# Substitutions in a minibinder against a SAM-dependent chlorinase/fluorinase

The target was a SAM-dependent chlorinase/fluorinase from Desulfovibrionales.

Target sequence: MGSGQAPALVVKHVMRAVIVLLTDFGHLDPYTGQMKGVLLREAPDARIVDLCHEVEAHNILQAGFLLQASYQHFPPQSIFLGVVDPGVGSSRSIVLAERENQLFLAPDNGLLSFLIDEPVSWWRIDAQAYAAGNTFHGRDIFAPIAARLALGAAPQAFGSRIGPDMIMRRDFIWAEIGNRAIDCTVLHVDRFGNCLLNLRAENFPALPRTWALDDGRSVVTTATYADLAPGQIGLLAGSQGVLELAVNQGDCARTLGLCPGRNIRLTQKDIPHQ

The site consisted mostly of loops, centred on target residues Trp174 to Ala181 and Arg200 to Trp211. The binder had 68 residues in three helices.

Starting binder: MSEDDRFVLTVLNSASIRMIEAAKKGDKKEYRRLLRKFRKTMKEAKDPKEVMRELRRFVRAWLKRKGL

Predicted structure:
């Protein structure tokens, strides 16, 4: 911020950078607040958006899903900080991705795997250029870099260009389908108890109508919540681009004992021919 | 479409996407594995013509969405 005086005569309208935060820090402790403090000190005109801080601790799959489901809803030049790092304090690299006009800053732990097969530019961050000996990389490394990006610094100022083959791919297992069953994983549970699954809705336009869970409970494929009877379990396309399990007038996750990372099997039920 | 053929189509749709992705990565082992699964699953179809018609429609739409 060592710039001289702003011109008094003409001020161009400049889009405020949007900095979007995704962490597993929660809201109980001051960690997200400290990150925001650094962001505001270094880039006072940036708009800070809390995407989610309630990622289950160390859950890279959930974090990657939430970011993948969200980034297209943000304006150009948005900067996404994904700080979910089970290997904090290790020698793990920090990576920066540029997709079109958006930037993504995250540990190289698989969080950005959804970008590897996209037309994306990648940089490995030279983290040694930042505060040494600290125990909170979110505040002391990620936030300062994001602030400088928000002020217009180019990605190459922070590190070396690398190819996508240098990025850790944590291959999130998309559902296996076979033997009249789908083995899938809960990626996220929303506040209503709906269980978002590792099944892209666009990939499954013609699902069977009736399924059984391993405990024998029935699941019905449906287009909308309104088609379910009270207490009935449905499988449907939700607003996040994936299939979800839901209970009409109930909490699906609580009813089924599900949480992010839990595996489930949906087995096709036989139905009589008409 | 019968419920049996809905399941067949579900498997074939998934296998087809994964085969396209494997081909893009040059992963020949995965491609061949998926092709074997595809062929086995297609033999289970009650109405192969309807299943293949719906599969082609799905793959065409998917490729369009991915800019391929």
């Amino acid at each position: 911020m060592g710039s001289g005086q702003a011109p008094a005569l003409v001020v161009k309208h400049v889009m405020r950078a949007v900095i979007v935060l995704l962490t597993d820090f929660g809201h109980l402790d001051p960690y997200t607040g400290q990150m925001k403090g650094v962001l505001l000190r270094e880039a006072p005109d940036a708009r800070i958006v809390d995407l989610c801080h309630e990622v289950e601790a160390h859950n890279i799959l959930q974090a990657g899903f939430l970011l993948q489901a969200s980034y297209q809803h943000f304006p150009p030049q948005s900067i996404f900080l994904g700080v979910v790092d089970p290997g904090v304090g290790s020698s793990r690299s920090i990576v920066l991705a540029e997709r079109e006009n958006q930037l993504f800053l995250a540990p190289d732990n698989g969080l950005l795997s959804f970008l590897i097969d996209e037309p994306v530019s990648w940089w490995r961050i030279d983290a040694q250029a930042y505060a040494a000996g600290n125990t909170f990389h979110g505040r002391d490394i990620f936030a300062p870099i994001a602030a400088r990006l928000a002020l217009g610094a180019a990605p190459q100022a922070f590190g070396s260009r690398i190819g996508p083959d240098m990025i850790m791919r944590r291959d999130f297992i998309w559902a296996e389908i076979g033997n009249r069953a789908i083995d899938c994983t809960v990626l996220h549970v929303d506040r209503f108890g709906n269980c978002l699954l590792n099944l892209r809705a666009e990939n499954f336009p013609a699902l069977p109508r009736t399924w059984a869970l391993d405990d024998g409970r029935s699941v019905v494929t449906t287009a909308t919540y309104a088609d379910l009877a009270p207490g009935q379990i449905g499988l449907l396309a939700g607003s996040q681009g994936v299939l979800e399990l839901a209970v009409n007038q109930g909490d699906c996750a609580r009813t089924l004992g599900l949480c992010p990372g839990r595996n489930i099997r949906l087995t096709q039920k036989d139905i009589p021919h008409q | 479409m019968s419920e049996d053929d809905r399941f067949v189509l579900t498997v074939l749709n998934s296998a087809s996407i994964r085969m396209i992705e494997a081909a893009k990565k040059g992963d020949k082992k995965e491609y061949r594995r998926l092709l074997r699964k595809f062929r086995k699953t297609m033999k289970e179809a009650k109405d192969p013509k309807e299943v293949m018609r719906e599969l082609r429609r799905f793959v065409r739409a998917w490729l369009k969405r991915k800019g391929l």

All structures and outcomes below were computed predictions, and binding was never measured. Substituted residues belong to the binder, and their contact partners to the target.

## 1. Arg6Glu and Phe7Ile

In helix 1, Arg6 lay against Leu207 and Pro208, near the like-charged Arg209. Phe7 filled a pocket formed by Ile177, Gly178, Arg180, Ala181, Pro208, Trp211 and Gln268. The design underperformed the start badly in silico and could not be placed reliably on the target. Isoleucine may have underfilled the pocket, although Glu6 could have contributed.

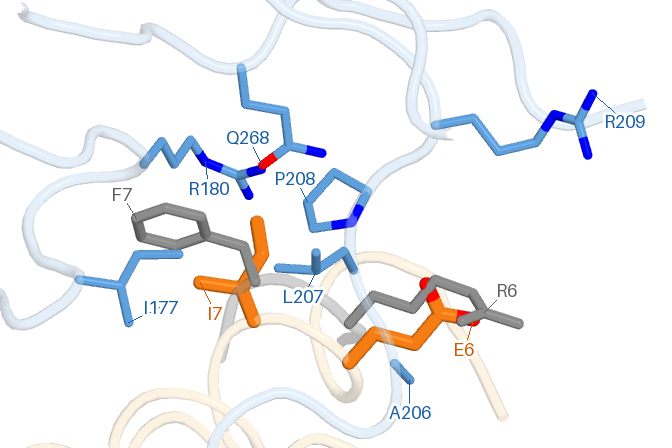
Phe7Ile and Arg6Glu near target Ile177, Pro208 and Arg209, with old side chains gray, new ones orange and target residues blue. Only one of the repeated predictions is pictured each time, with dashes for its possible hydrogen bonds; a bond that most other predictions lack is treated as absent in the text.

## 2. Glu3Asp and Asn13Phe

Glu3 formed a salt bridge and hydrogen bond with Arg209 and also contacted Gln268 and Ile271, while Asn13 grazed Asn203 and Pro205. Predicted affinity was essentially unchanged, and neither substitution was kept. Asp3 preserved these contacts and added a hydrogen bond to the Thr210 backbone, suggesting that a shorter acid could serve. Phe13 rested on Asn203 and Pro205 without net benefit.

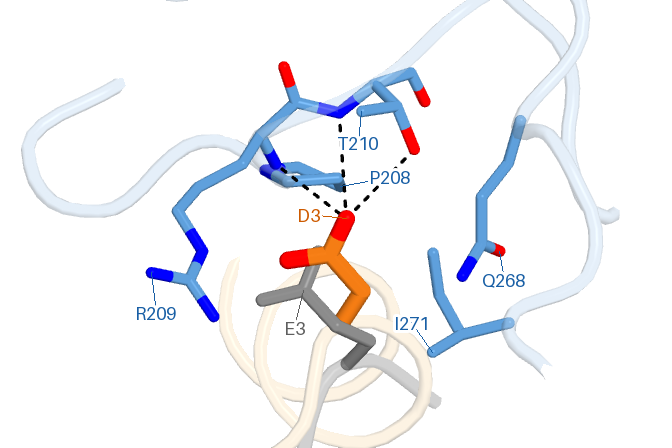
Glu3Asp beside target Arg209, Thr210 and Gln268.

## 3. Asp4Leu and Lys24Glu

Asp4 formed a salt bridge with Arg180, and Lys24 had no lasting partner. The design roughly matched the start in silico and was set aside. Leu4 only brushed Arg180 and Ile271, and Glu24 stayed free. The bridge appeared dispensable, though new hydrogen bonds from binder Arg18 to the Trp174 and Ala175 backbone may have compensated.

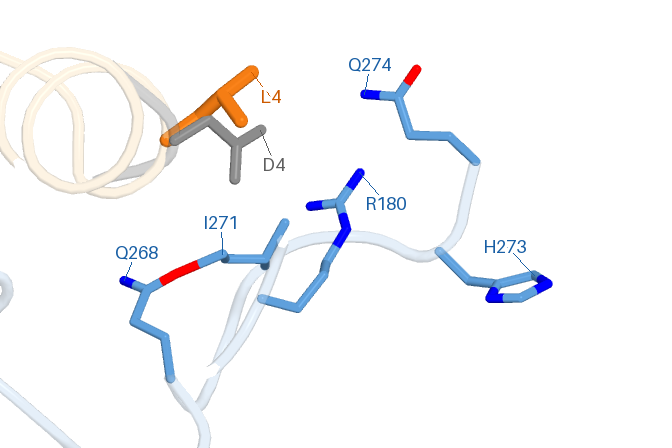
Asp4Leu near target Arg180 and Ile271.

## 4. Glu3Lys and Phe58Ala

Glu3 paired with Arg209, while Phe58, in helix 3, covered Asn203 and Pro205. Predicted affinity fell sharply, and no dependable binding mode emerged. A positive charge facing Arg209 and the loss of an aromatic surface were both plausible causes.

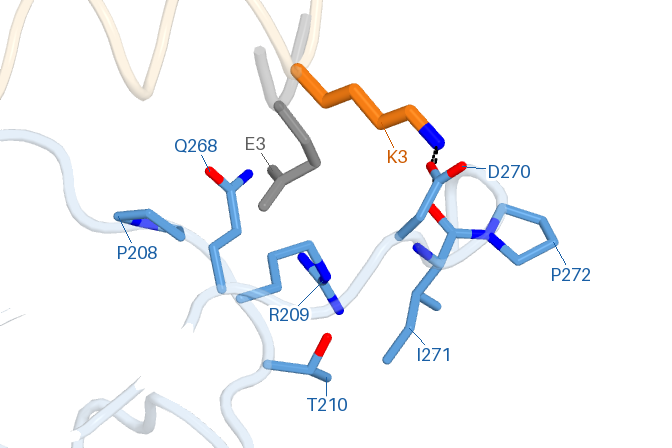
Glu3Lys near target Arg209, Thr210 and Ile271.

## 5. Arg6Val and Arg65Lys

Arg6 sat on Leu207 and Pro208 close to Arg209, and Arg65, in helix 3, paired with Glu202. This design outperformed the start in silico and became the best design so far. Val6 kept the nonpolar contacts without the like charge, which probably helped. Lys65 made no persistent contact, and binder Glu3 lost its salt bridge to Arg209, so neither ion pair seemed essential.

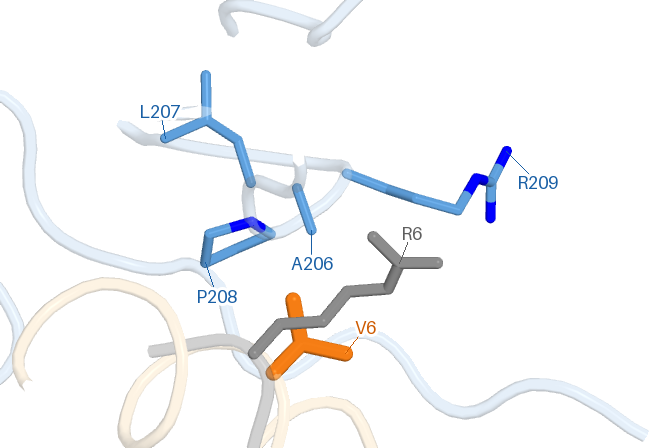
Arg6Val beside target Leu207, Pro208 and Arg209.

## 6. Glu30Arg and Arg33Ala

In helix 2, Glu30 had no regular partner, whereas Arg33 formed a salt bridge with Glu176. Predicted affinity fell relative to design 5. Arg30 took over the bridge, Ala33 made no contact, and binder Ser14 no longer touched Phe204. Position 33 may have been the better place for the charge.

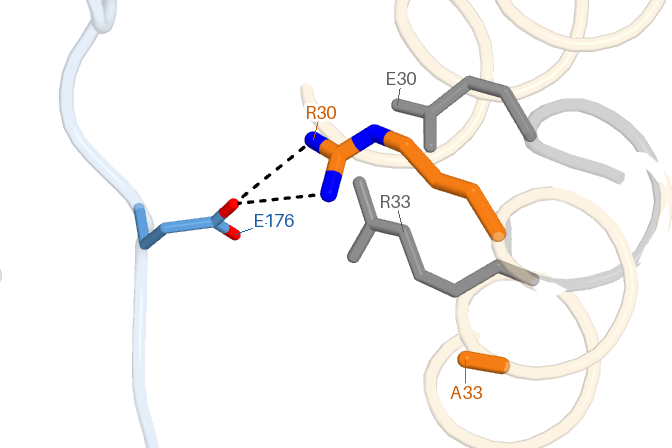
Glu30Arg and Arg33Ala around target Glu176.

## 7. Val6Met and Thr10Ser

In design 5, Val6 touched Leu207 and Pro208, while Thr10 met Phe204 and hydrogen-bonded to the Ala206 backbone. Predicted affinity rose, and both substitutions were carried forward. Met6 reached Ala206 as well as Leu207 and Pro208, and Ser10 kept the hydrogen bond while leaving Phe204. The longer, flexible methionine probably covered this nonpolar patch better, although its effect was not isolated.

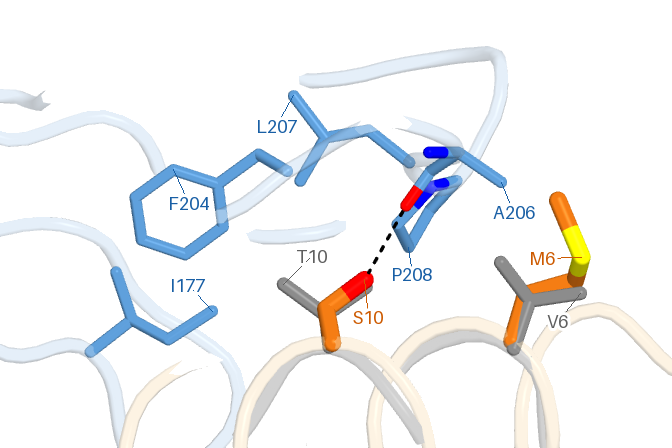
Thr10Ser and Val6Met near target Phe204, Ala206, Leu207 and Pro208.

## 8. Glu3Ala and Glu44Lys

Glu3 hydrogen-bonded to the Arg209 backbone and lay against Pro208 and Ile271. Glu44, in helix 2, was at the fringe of Arg180. The design greatly underperformed design 7 in silico, with its placement left uncertain. Alanine cannot accept a side-chain hydrogen bond, and Lys44 may have repelled Arg180.

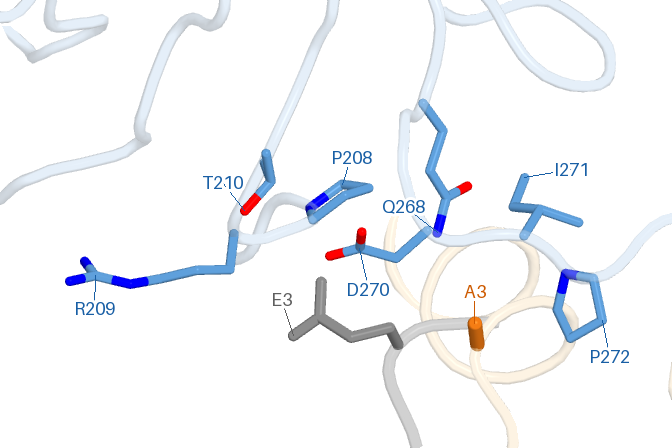
Glu3Ala near target Pro208, Arg209 and Ile271.

## 9. Glu30His and Lys37Tyr

Glu30 lay near the like-charged Glu176, while Lys37 paired with Glu176 and hydrogen-bonded to the Ile177 backbone. Predicted affinity dropped steeply, and no credible complex formed. Tyrosine lacks the charged amine that served both partners, a loss that probably outweighed any relief of repulsion at position 30.

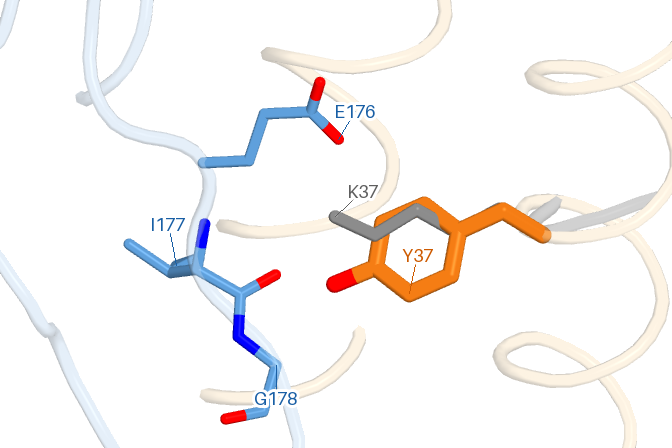
Lys37Tyr laid onto the earlier design's pose, near target Glu176 and Ile177.

## 10. Met6His and Glu44Val

Met6 spanned Ala206, Leu207 and Pro208, and Glu44 had only a marginal contact with Arg180. In silico, the variant underperformed design 7 by a wide margin and found no settled position. A rigid, polar ring may have suited the patch poorly, but the loss of Glu44, shared with design 8, could also have mattered.

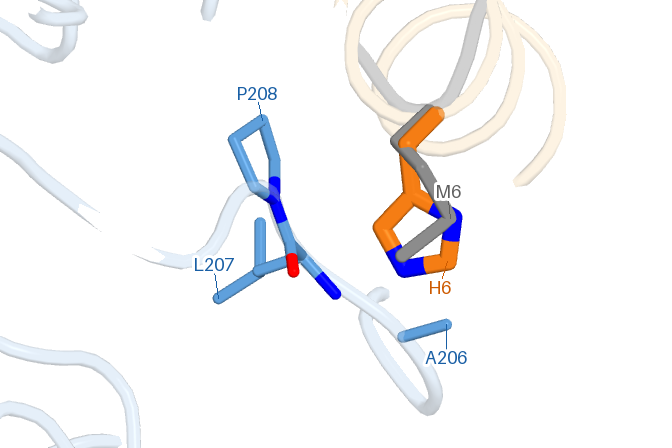
Met6His laid onto the earlier design's pose, beside target Ala206, Leu207 and Pro208.

## 11. Phe7Thr and Lys25Met

Phe7 occupied the pocket between Ile177 and Pro208, and Lys25, far along helix 1, paired with Asp117. A large fall in predicted affinity followed, without a trustworthy pose. Small, polar threonine probably left much of the pocket empty, while methionine could not sustain the salt bridge.

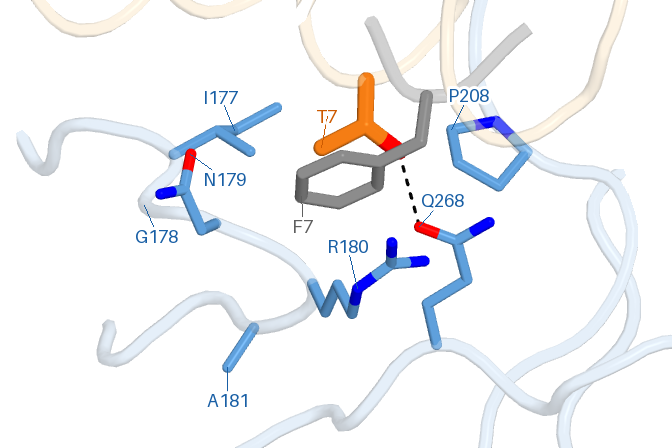
Phe7Thr among target Ile177, Arg180, Ala181 and Pro208.

## 12. Ser14Asn and Phe58Val

Ser14 rested on Phe204, and Phe58 on Asn203 and Pro205. The design severely underperformed in silico, and its docking was unresolved. As in design 4, a smaller residue had replaced Phe58, suggesting that the ring mattered, though Asn14 was not ruled out.

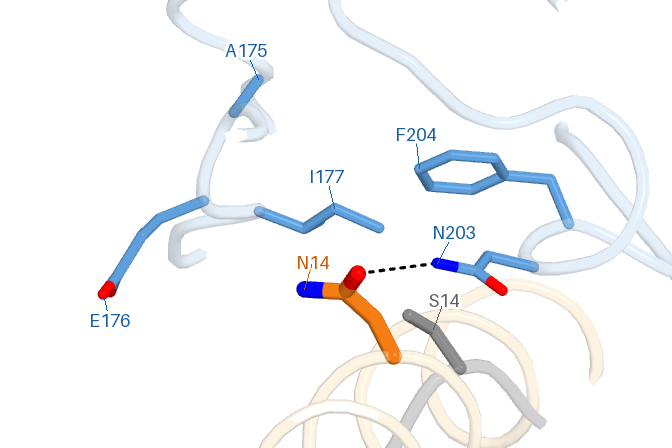
Ser14Asn near target Ile177, Asn203 and Phe204.

## 13. Phe7Val and Val8Ala

Phe7 sat in its pocket, while Val8 scarcely reached Arg180. Predicted affinity fell far below that of design 7, and the binder could not be positioned with confidence. Since Val8 contributed little contact, Phe7Val was the likelier cause. With design 1, this suggested that hydrophobicity alone could not replace the large, flat ring.

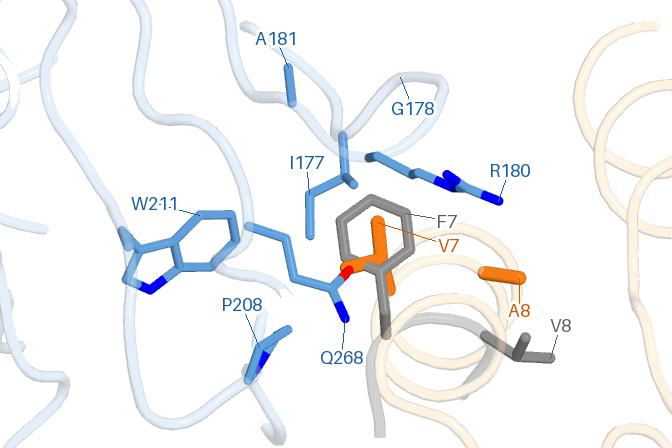
Phe7Val and Val8Ala near target Ile177, Arg180 and Trp211.

## 14. Arg33Lys and Leu34Glu

Arg33 formed a salt bridge with Glu176, which Leu34 touched only lightly. The pair underperformed design 7 heavily in silico. Lys33 kept the bridge, but Glu34 placed a negative charge beside Glu176, and binder Arg18 no longer packed against that residue. Repulsion was a likely cause, and removing leucine may also have loosened the binder's own packing.

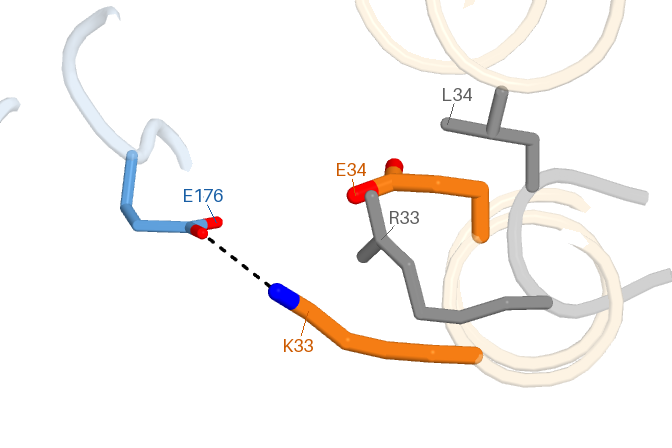
Arg33Lys and Leu34Glu beside target Glu176.

## 15. Asp4His and Phe7Asn

Asp4 held Arg180 through a salt bridge and a backbone hydrogen bond, next to the pocket filled by Phe7. Predicted affinity plunged, and no reliable arrangement was found. Design 3 had tolerated losing Asp4, so the smaller, polar Asn7 was the stronger suspect.

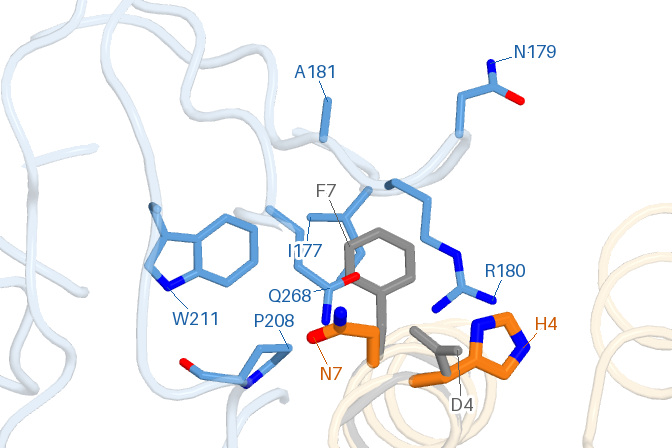
Phe7Asn and Asp4His laid onto the earlier design's pose, near target Ile177, Arg180 and Trp211.

## 16. Val11Ala and Ser14Asp

Val11 lay against Ile177, and Ser14 against Phe204. The design outperformed design 7 in silico and replaced it as the best design so far. Both new residues kept those contacts, and Asp14 added a hydrogen bond to Asn203, whose backbone also gained one from binder Asn13. Binder Phe58 shifted from Asn203 to Ala206. The new bonds probably helped, perhaps aided by a closer approach with the smaller Ala11.

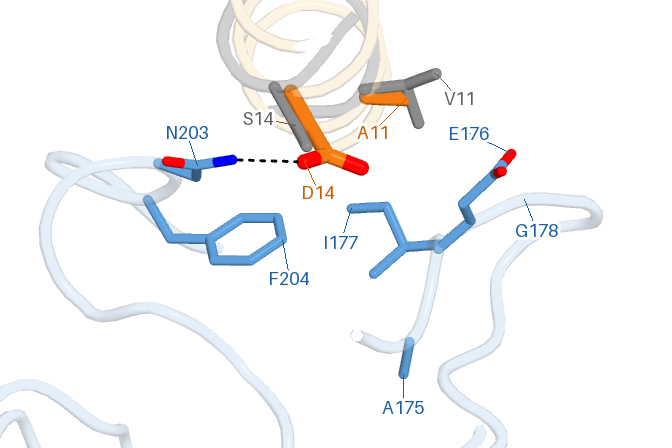
Ser14Asp and Val11Ala near target Ile177, Asn203 and Phe204.

## 17. Arg33Lys and Phe58Ser

Arg33 paired with Glu176, and Phe58 covered Pro205 and Ala206. Predicted affinity fell relative to design 16. Lys33 made no stable contact, Ser58 only skimmed Pro205, and binder Asp4 lost its bridge to Arg180. Weaker support from both flanking helices probably explained the decline.

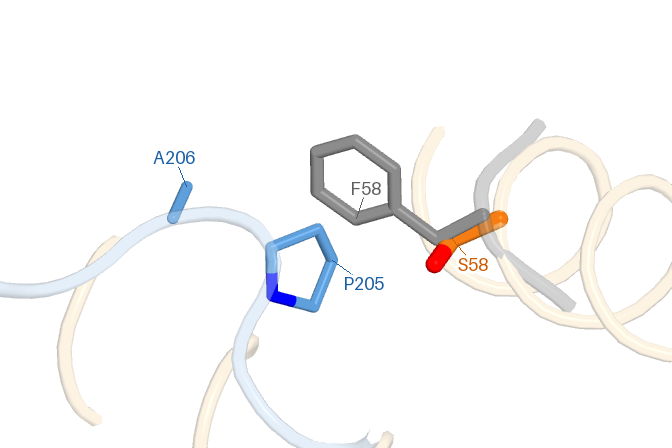
Phe58Ser beside target Pro205 and Ala206.

## The resulting binder

Design 16 was the best overall and far outperformed the start in silico, with a confidently predicted interface. It carried Arg6Met, Thr10Ser, Val11Ala, Ser14Asp and Arg65Lys.

Final binder: MSEDDMFVLSALNDASIRMIEAAKKGDKKEYRRLLRKFRKTMKEAKDPKEVMRELRRFVRAWLKKKGL

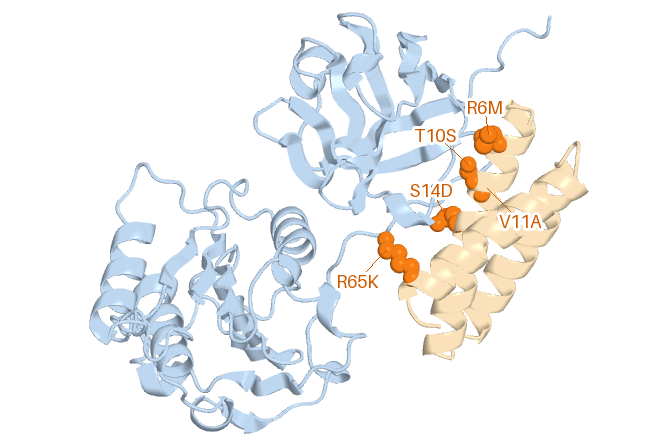
The final complex, with the target pale blue, the binder pale orange and side chains that differ from the start as orange spheres.

## What the predictions favored

Because substitutions came in pairs, individual preferences remained inferences. The predictions favored an interface built on helix 1, with Phe7 in the pocket between target Ile177 and Pro208. Position 6 suited a nonpolar residue such as methionine, and position 3 an acid able to hydrogen-bond to the target's Arg209 backbone. Small residues served at 10 and 11, with the Ser10 hydroxyl bonding to target Ala206, and aspartate at 14 engaged target Asn203.

On the flanks, the predictions favored Arg33 and Lys37 facing target Glu176, and Phe58 over target Pro205. Changes to avoid were smaller residues at 7 or 58, loss of the acid at 3 or the positive charge at 37, and a new acid at 34. Glu44, which paired with target Arg180 in the final model, also seemed worth keeping.